The binder covered a largely helical patch on an ABC transporter domain-containing protein from bacteria. Aromatic and aliphatic side chains lay in the middle of this surface, with charged residues and loops around them. The binder itself was a minibinder of 64 residues.

Target sequence: MFIEAKNLTIKYGDKVIHKDASFHIKEGEIYGFLGGSGSGKTTLMKTLIYLKEPSDGKVYMFDKDLWSLNINQREEIKLKTGVMFQFGALYSSMNVLDNIGVLLREYSSLNKNDIRDISMFWLKKSGLKEDAAKLFPSELSGGMKKRVALARALVLSPRVLFLDEPNSGLDPVSARRMDELIVSLRDSLGITVGMVTHDSDSIFNILDRFLIIDNKKVAFEGNIEEVKNFENNPLKELFDSKNKEN

Starting binder sequence: MKGLTMAEFLEVLDNGEYTAEELIEYAVAAKKKNPARFKAVMMAIRLDAPKEIADYVHREVDKV

Folding the sequences together gives this model.
């Protein structure tokens, strides 16, 4: 298993978010974290990126016990992961190119020209035109902000990419283009992708496997064909909705 | 391809006028110079070179 979570308990104070959650992500998978609003899907992903330490259980990534590592070892893991947050989290005082390159400036010894060149490369690969480089976040559409955030997540050349609701707030065409880009990146680079989503087209069309959170537990883990045949299918409403629209 | 800036390398890679050996040489030089530069070069090769060439380059560079 490339990424493995074993028997996680996750709490904020005395409030239990997840109890006894187990799952695994295979190398090169596009893996989904699914569940209803407020189910804690983002919290579960945060345990994989050093943003929420589980109260109990273990997380393994790159054959290492993630939360047992010291500060320097954790930095090595962080340099192999990229994260796109739901609301972009772009620095309003930086233009697009500077937002994309910020992690290279912080974590590499590259000169300014190399940082610019690599940042521009990812700007273009995220589907933006070169002339967007000088724009500031206030001048971007929601779709453009998401593409900038994706480029920034990729700028350190990660092995694993974590995406928090990459399609939220996008029109249907823009959402499908984002999905196509994510699949293309995985196919070309062989990277592993973990994403929080509730978008039905993403679930049906691009996820290889996923988990579904219900009642603070992992109620299901598998692929779309497996969930279709699952007794008490947690996605039944989505399947019924898709069929009626045909 | 030896001695190209990152921007020049990326443009040559996009235009498709190179040999696998030239990509290997550039990648090995980047590996000796800076880890972040190396990672960016190898990932760009994965994205823009034909799959067989990218796979070959990665195997050969791993030997170094």
């Amino acid at each position: 298993m490339f990424i493995e979570a074993k028997n996680l308990t996750i709490k904020y104070g005395d409030k239990v978010i997840h109890k006894d959650a187990s799952f695994h992500i295979k190398e090169g998978e596009i893996y989904g974290f699914l569940g209803g609003s407020g189910s804690g899907k983002t919290t579960l992903m945060k345990t994989l990126i050093y943003l929420k330490e589980p109260s109990d259980g273990k997380v393994y990534m790159f054959d290492k016990d993630l939360w047992s590592l010291n500060i320097n070892q954790r930095e090595e893991i962080k340099l192999k992961t990229g994260v796109m947050f739901q609301f972009g989290a772009l620095y309003s005082s930086m233009n697009v190119l500077d937002n994309i390159g910020v992690l290279l400036r912080e974590y590499s010894s590259l000169n300014k020209n190399d940082i610019r060149d690599i940042s521009m490369f990812w700007l273009k690969k995220s589907g933006l035109k070169e002339d967007a480089a000088k724009l500031f976040p206030s001048e971007l559409s929601g779709g453009m902000k998401k593409r900038v955030a994706l480029a920034r997540a990729l700028v350190l050349s990660p092995r694993v990419l974590f995406l928090d609701e990459p399609n939220s707030g996008l029109d249907p065409v823009s959402a499908r283009r984002m999905d196509e880009l994510i699949v293309s990146l995985r196919d070309s680079l062989g990277i592993t992708v973990g994403m929080v989503t509730h978008d039905s087209d993403s679930i049906f069309n691009i996820l290889d496997r996923f988990l579904i959170i219900d009642n603070k537990k992992v109620a299901f883990e598998g692929n779309i064909e497996e969930v279709k045949n699952f007794e008490n299918n947690p996605l039944k409403e989505l399947f019924d909705s898709k069929n009626k629209e045909n | 391809m030896k001695g190209l800036t990152m921007a020049e390398f990326l443009e040559v890679l996009d235009n498709g006028e190179y040999t696998a050996e030239e990509l290997i040489e550039y990648a090995v030089a980047a590996k000796k110079k800076n880890p972040a530069r190396f990672k960016a070069v190898m990932m760009a090769i994965r994205l823009d070179a034909p799959k067989e060439i990218a796979d070959y380059v990665h195997r050969e560079v791993d030997k170094v």

All structures and binding outcomes described here were computed, and only experiments could confirm them.

In the starting model, the binder's third helix lay across target residues I118, F121, W122 and L189, while its R37 and D48 formed salt bridges with the target's D114 and K125. The first helix met the target around D117, and a binder loop touched the target's S109 and L110. Each candidate carried one binder mutation and was compared with the parent sequence, meaning the best design up to that point.

## Candidate 1: A44L

With A44L, in the third helix, the design ranked far worse than the parent sequence. The original alanine rested against the target's F121, and leucine kept that contact. Elsewhere, the binder's D48 lost its salt bridge to K125, A7 no longer nestled against D117, and N34 drew away from L110, though it gained a hydrogen bond to the backbone of S109. Such scattered changes suggest that the larger side chain shifted the whole binder.

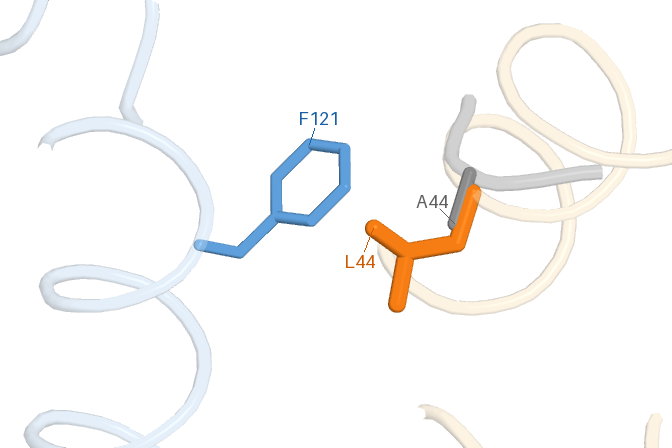
A44L beside target F121, with the old side chain in gray, the new one in orange and target residues in blue. These views use one predicted model apiece and draw its polar contacts as dashes; only those that persist from model to model count as bonds in the text.

## Candidate 2: L47R

L47R, one turn further along that helix, also ranked far worse. Leucine had sat among the target's F121, W122, K125 and L189, whereas the arginine variant could not be placed reliably on the target. A positive charge was probably unwelcome among greasy side chains and next to a lysine.

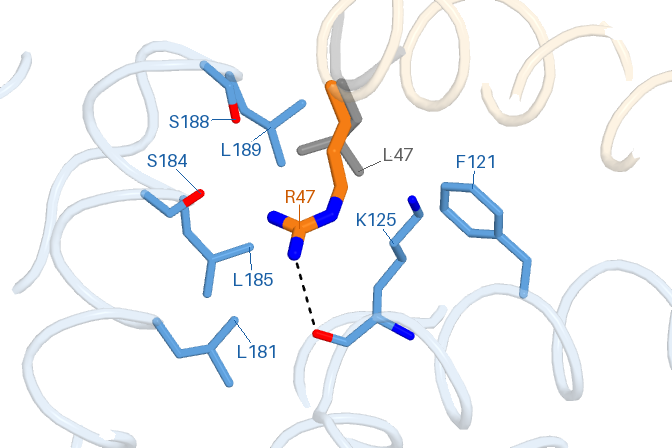
L47R with target residues including F121, K125, L185 and L189.

## Candidate 3: L47Q

Putting glutamine at the same position, L47Q, gave a candidate that ranked worse. It still touched the target's F121 and K125 and added a hydrogen bond to S188, while the binder's D48 came up against F121. However, leucine's contacts with W122 and L189 were gone. The new polar bond apparently did not repay the loss of hydrophobic contact.

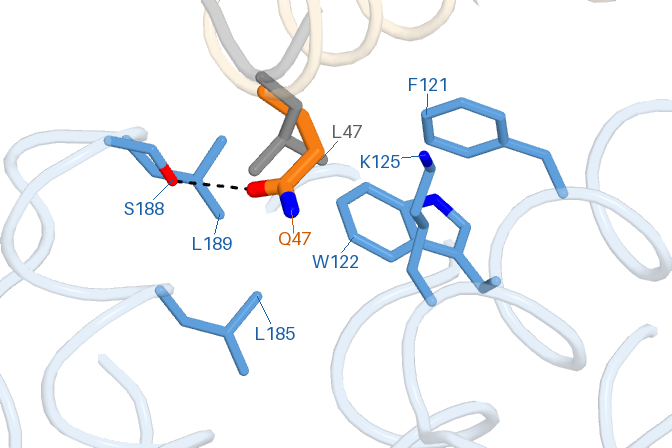
L47Q with target residues including F121, W122, S188 and L189.

## Candidate 4: A36G

The A36G candidate ranked worse than the parent sequence. Near the start of the third helix, alanine's methyl group had leaned on the target's L110, which glycine only grazed. Glycine also tends to destabilize helices, so both the missing methyl and a looser backbone may have contributed.

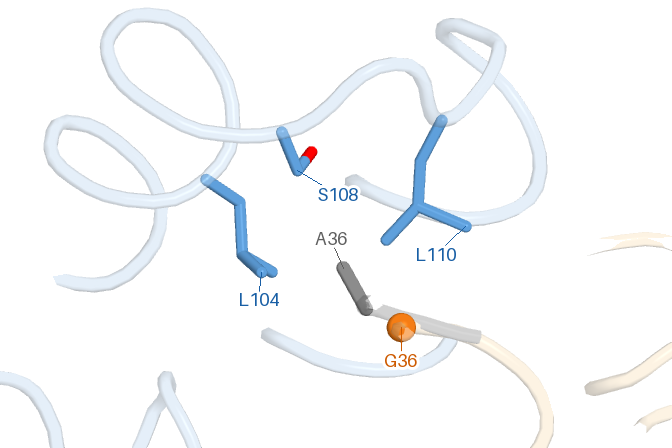
A36G near target L104, S108 and L110.

## Candidate 5: L47M

L47M ranked about level with the parent sequence. Methionine preserved leucine's contacts with the target's F121, W122, K125 and L189, and also reached L185. As another flexible, nonpolar side chain, it seemed to suit the pocket, but its extra reach brought no clear advantage. Leucine was retained.

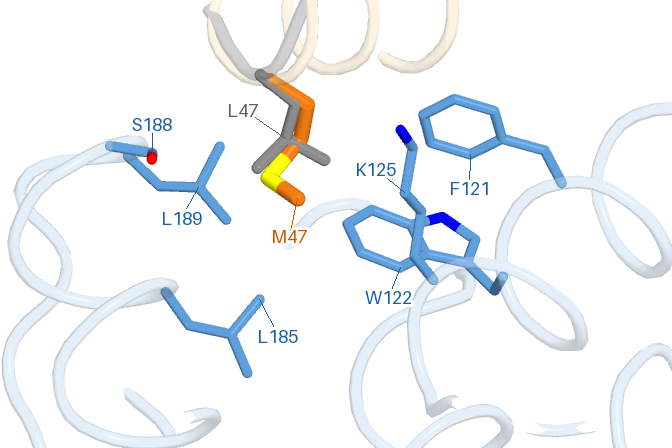
L47M among target residues including F121, W122, L185 and L189.

## Candidate 6: A44N

Replacing alanine with asparagine in A44N made the design rank far worse. Where alanine had lain against the target's F121, there was now no dependable binding arrangement to inspect. Asparagine is polar and leucine is not, yet both fared badly here. Both are larger than alanine, so limited room opposite the aromatic ring is the simplest inference.

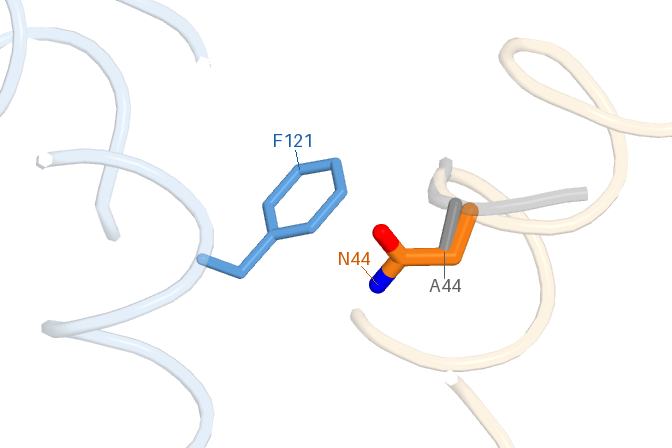
A44N next to target F121.

## Candidate 7: N34W

N34W, in the loop before the third helix, ranked far worse. Asparagine had hydrogen-bonded to the target's S109 and touched L110, but tryptophan kept no consistent contact with the target. A large ring offers plenty of surface only if it can be positioned against something, and this site appeared to suit a compact polar group instead.

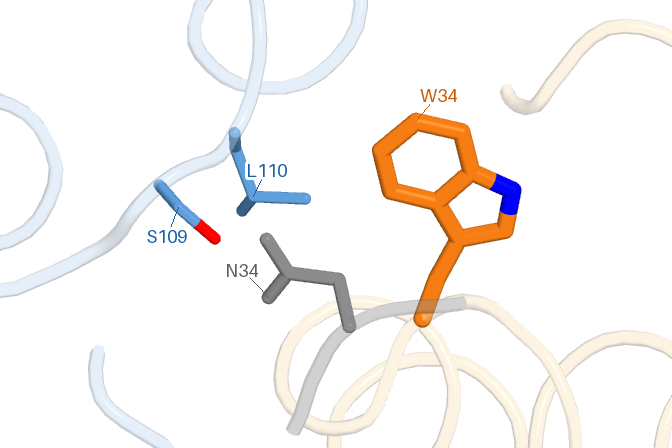
N34W beside target S109 and L110.

## Candidate 8: P35L

P35L, at the beginning of the third helix, ranked better. Neither proline nor leucine maintained contact with the target, so the contacts did not explain the gain. Removing proline's backbone constraint might have helped the neighboring N34 and A36 settle, although that is conjecture. The mutation was carried forward into the parent sequence.

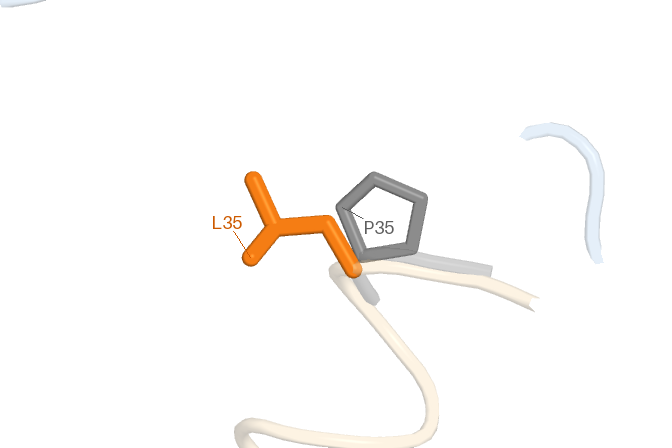
P35L, with no target residue near enough to be drawn.

## Candidate 9: L47F

On this new background, L47F ranked worse. Phenylalanine touched the target's K125, L185 and L189 but gave up leucine's contacts with F121 and W122. The binder's D14 gained a salt bridge to K125 and D48 met F121, while K39 lost its hydrogen bond to the backbone of target L156. Hydrophobicity alone was evidently not enough, perhaps because a rigid ring could not fit where leucine and methionine did.

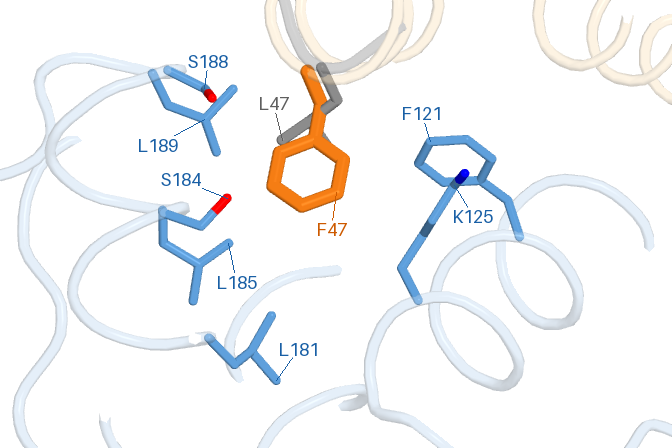
L47F with target residues including F121, K125, L185 and L189.

## Candidate 10: L47S

Shortening the side chain with L47S produced a design that ranked worse. Serine formed a hydrogen bond to the target's K125 in place of all leucine's nonpolar contacts, and the binder's K39 gained one to the backbone of target L79. As with glutamine, added hydrogen bonding did not seem to compensate for a poorly filled pocket.

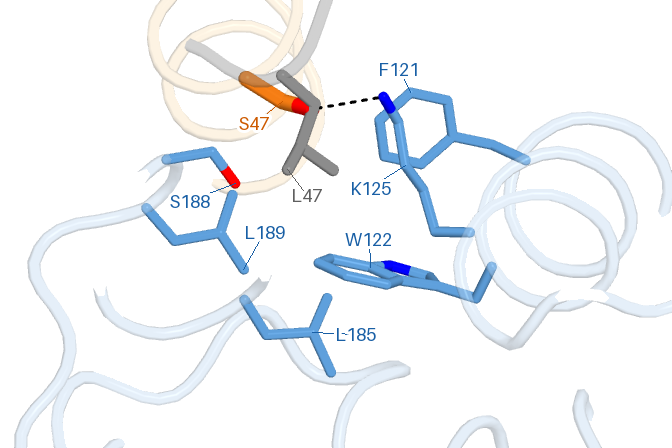
L47S facing target residues including F121, W122, K125 and L189.

## Candidate 11: L47E

L47E ranked far worse than the parent sequence. Like glutamine, glutamate touched the target's F121 and K125 and hydrogen-bonded to S188, losing W122 and L189. Although K125 was close, no salt bridge between it and the glutamate appeared. Arginine and glutamate both suffered larger setbacks than the neutral substitutions, which suggests that this pocket resisted burying a charge of either sign.

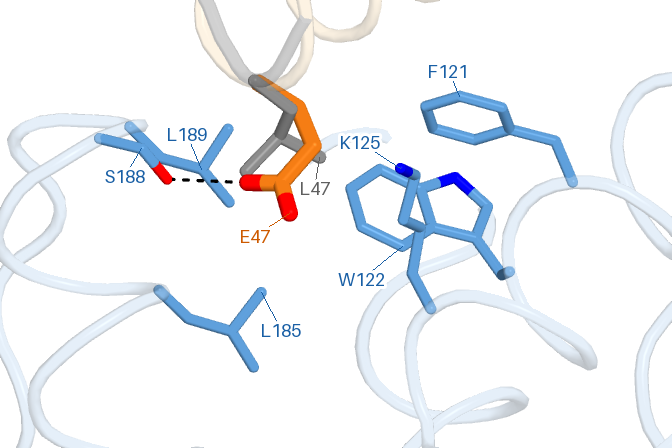
L47E with target residues including F121, K125 and S188.

## Candidate 12: M43Y

With M43Y, in the middle of the third helix, the candidate ranked better. In the parent sequence, methionine lay against the target's W122, S157, P158 and L189. Tyrosine kept all of these, extended to I191 and made a hydrogen bond to the backbone of P158. The likely advantage was that its polar bond came in addition to the existing hydrophobic contacts, whereas glutamine and serine at position 47 had traded such contacts away. Y43 joined L35 in the parent sequence.

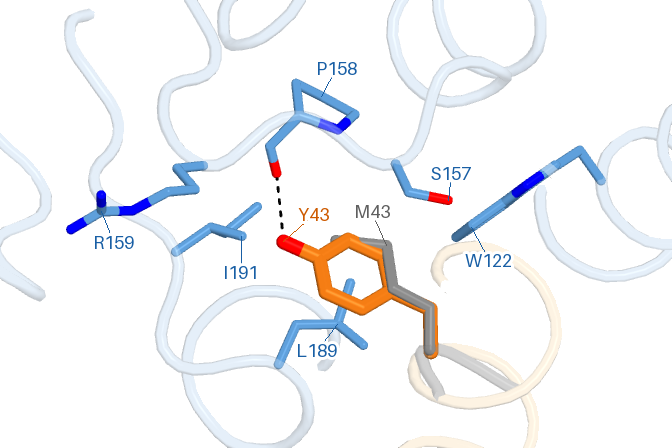
M43Y among target W122, S157, P158, R159, L189 and I191.

## Candidate 13: V12A

V12A, in the first helix, ranked better. Neither valine nor alanine had a lasting contact with the target, leaving no direct explanation at the interface. Alanine generally favors helices more than the beta-branched valine does, so the benefit may have come from the binder's own fold. This mutation was also kept.

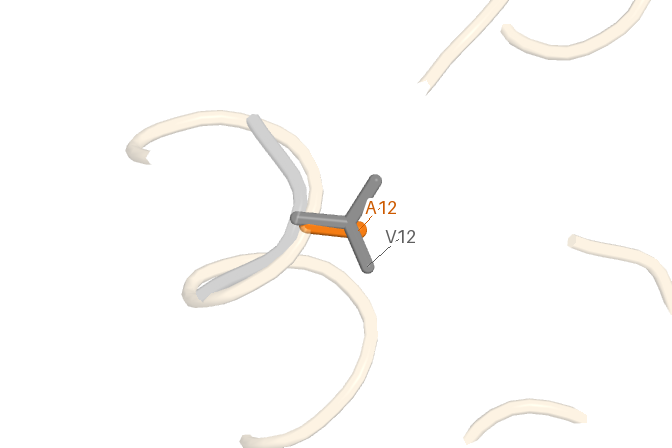
V12A, which had no target residue close enough to show.

## Candidate 14: A7D

A7D left the ranking essentially unchanged. Like alanine, aspartate at this first-helix position touched the target's D117 and held a backbone hydrogen bond with it. It also brought two negative charges close together, with no evident net penalty. A backbone bond can survive a change of side chain, which may explain the tolerance. The parent sequence kept alanine.

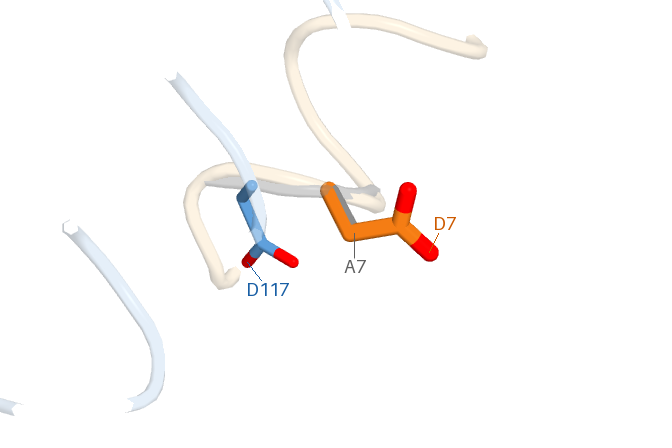
A7D alongside target D117.

## Candidate 15: M6K

The M6K candidate, also changed in the first helix, ranked far worse. Methionine had rested on the target's D117 and I118, but with lysine the model found no trustworthy placement for the binder. The nearby acidic residues might have looked like good partners for lysine. The result suggests that nonpolar cover for I118 mattered more, though no reliable contacts were available to check this.

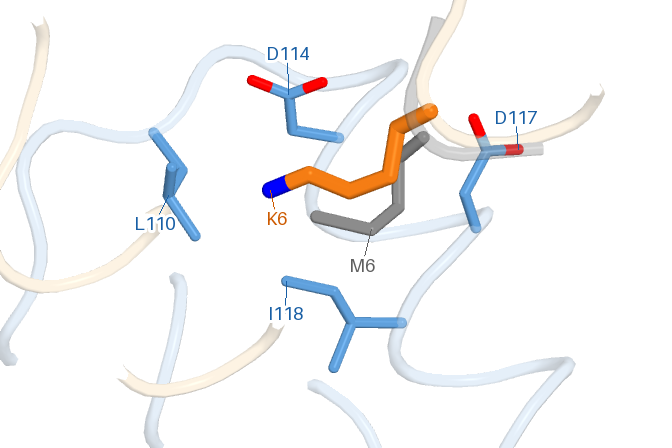
M6K near target L110, D114, D117 and I118.

## The resulting design

The best design combined P35L, M43Y and V12A. It ranked far better than the starting binder, and its interface was predicted with confidence.

Final binder sequence: MKGLTMAEFLEALDNGEYTAEELIEYAVAAKKKNLARFKAVMYAIRLDAPKEIADYVHREVDKV

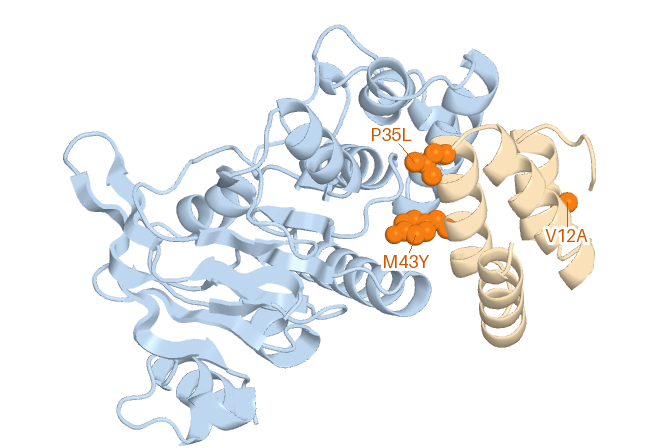
The whole final complex, with the target in pale blue, the binder in pale orange and the side chains that differ from the start as orange spheres.

## What this target wanted from a binder

The predictions favored a hydrophobic core of closely fitted side chains. Binder position 47 needed a medium-sized, nonpolar residue, leucine or methionine, against the target's F121, W122 and L189. Position 44 did best with a small alanine opposite F121. At position 43, tyrosine was preferred to methionine, covering the same surface while reaching I191 and the backbone of P158.

Around that core, the models favored methionine at position 6 over the target's I118, alanine at 36 against L110, and asparagine at 34 for its hydrogen bond to S109. Position 7 accepted alanine or aspartate. The binder's L10, R37, K39, A40, R46 and D48 also contributed contacts but were never mutated, so their preferences remained untested. Away from the interface, leucine at 35 and alanine at 12 were favored for reasons the contacts did not reveal.

The predictions argued against charged, polar or phenylalanine side chains at 47, larger residues at 44, lysine at 6, tryptophan at 34 and glycine at 36. They favored a new hydrogen bond where it came with the existing hydrophobic fit intact.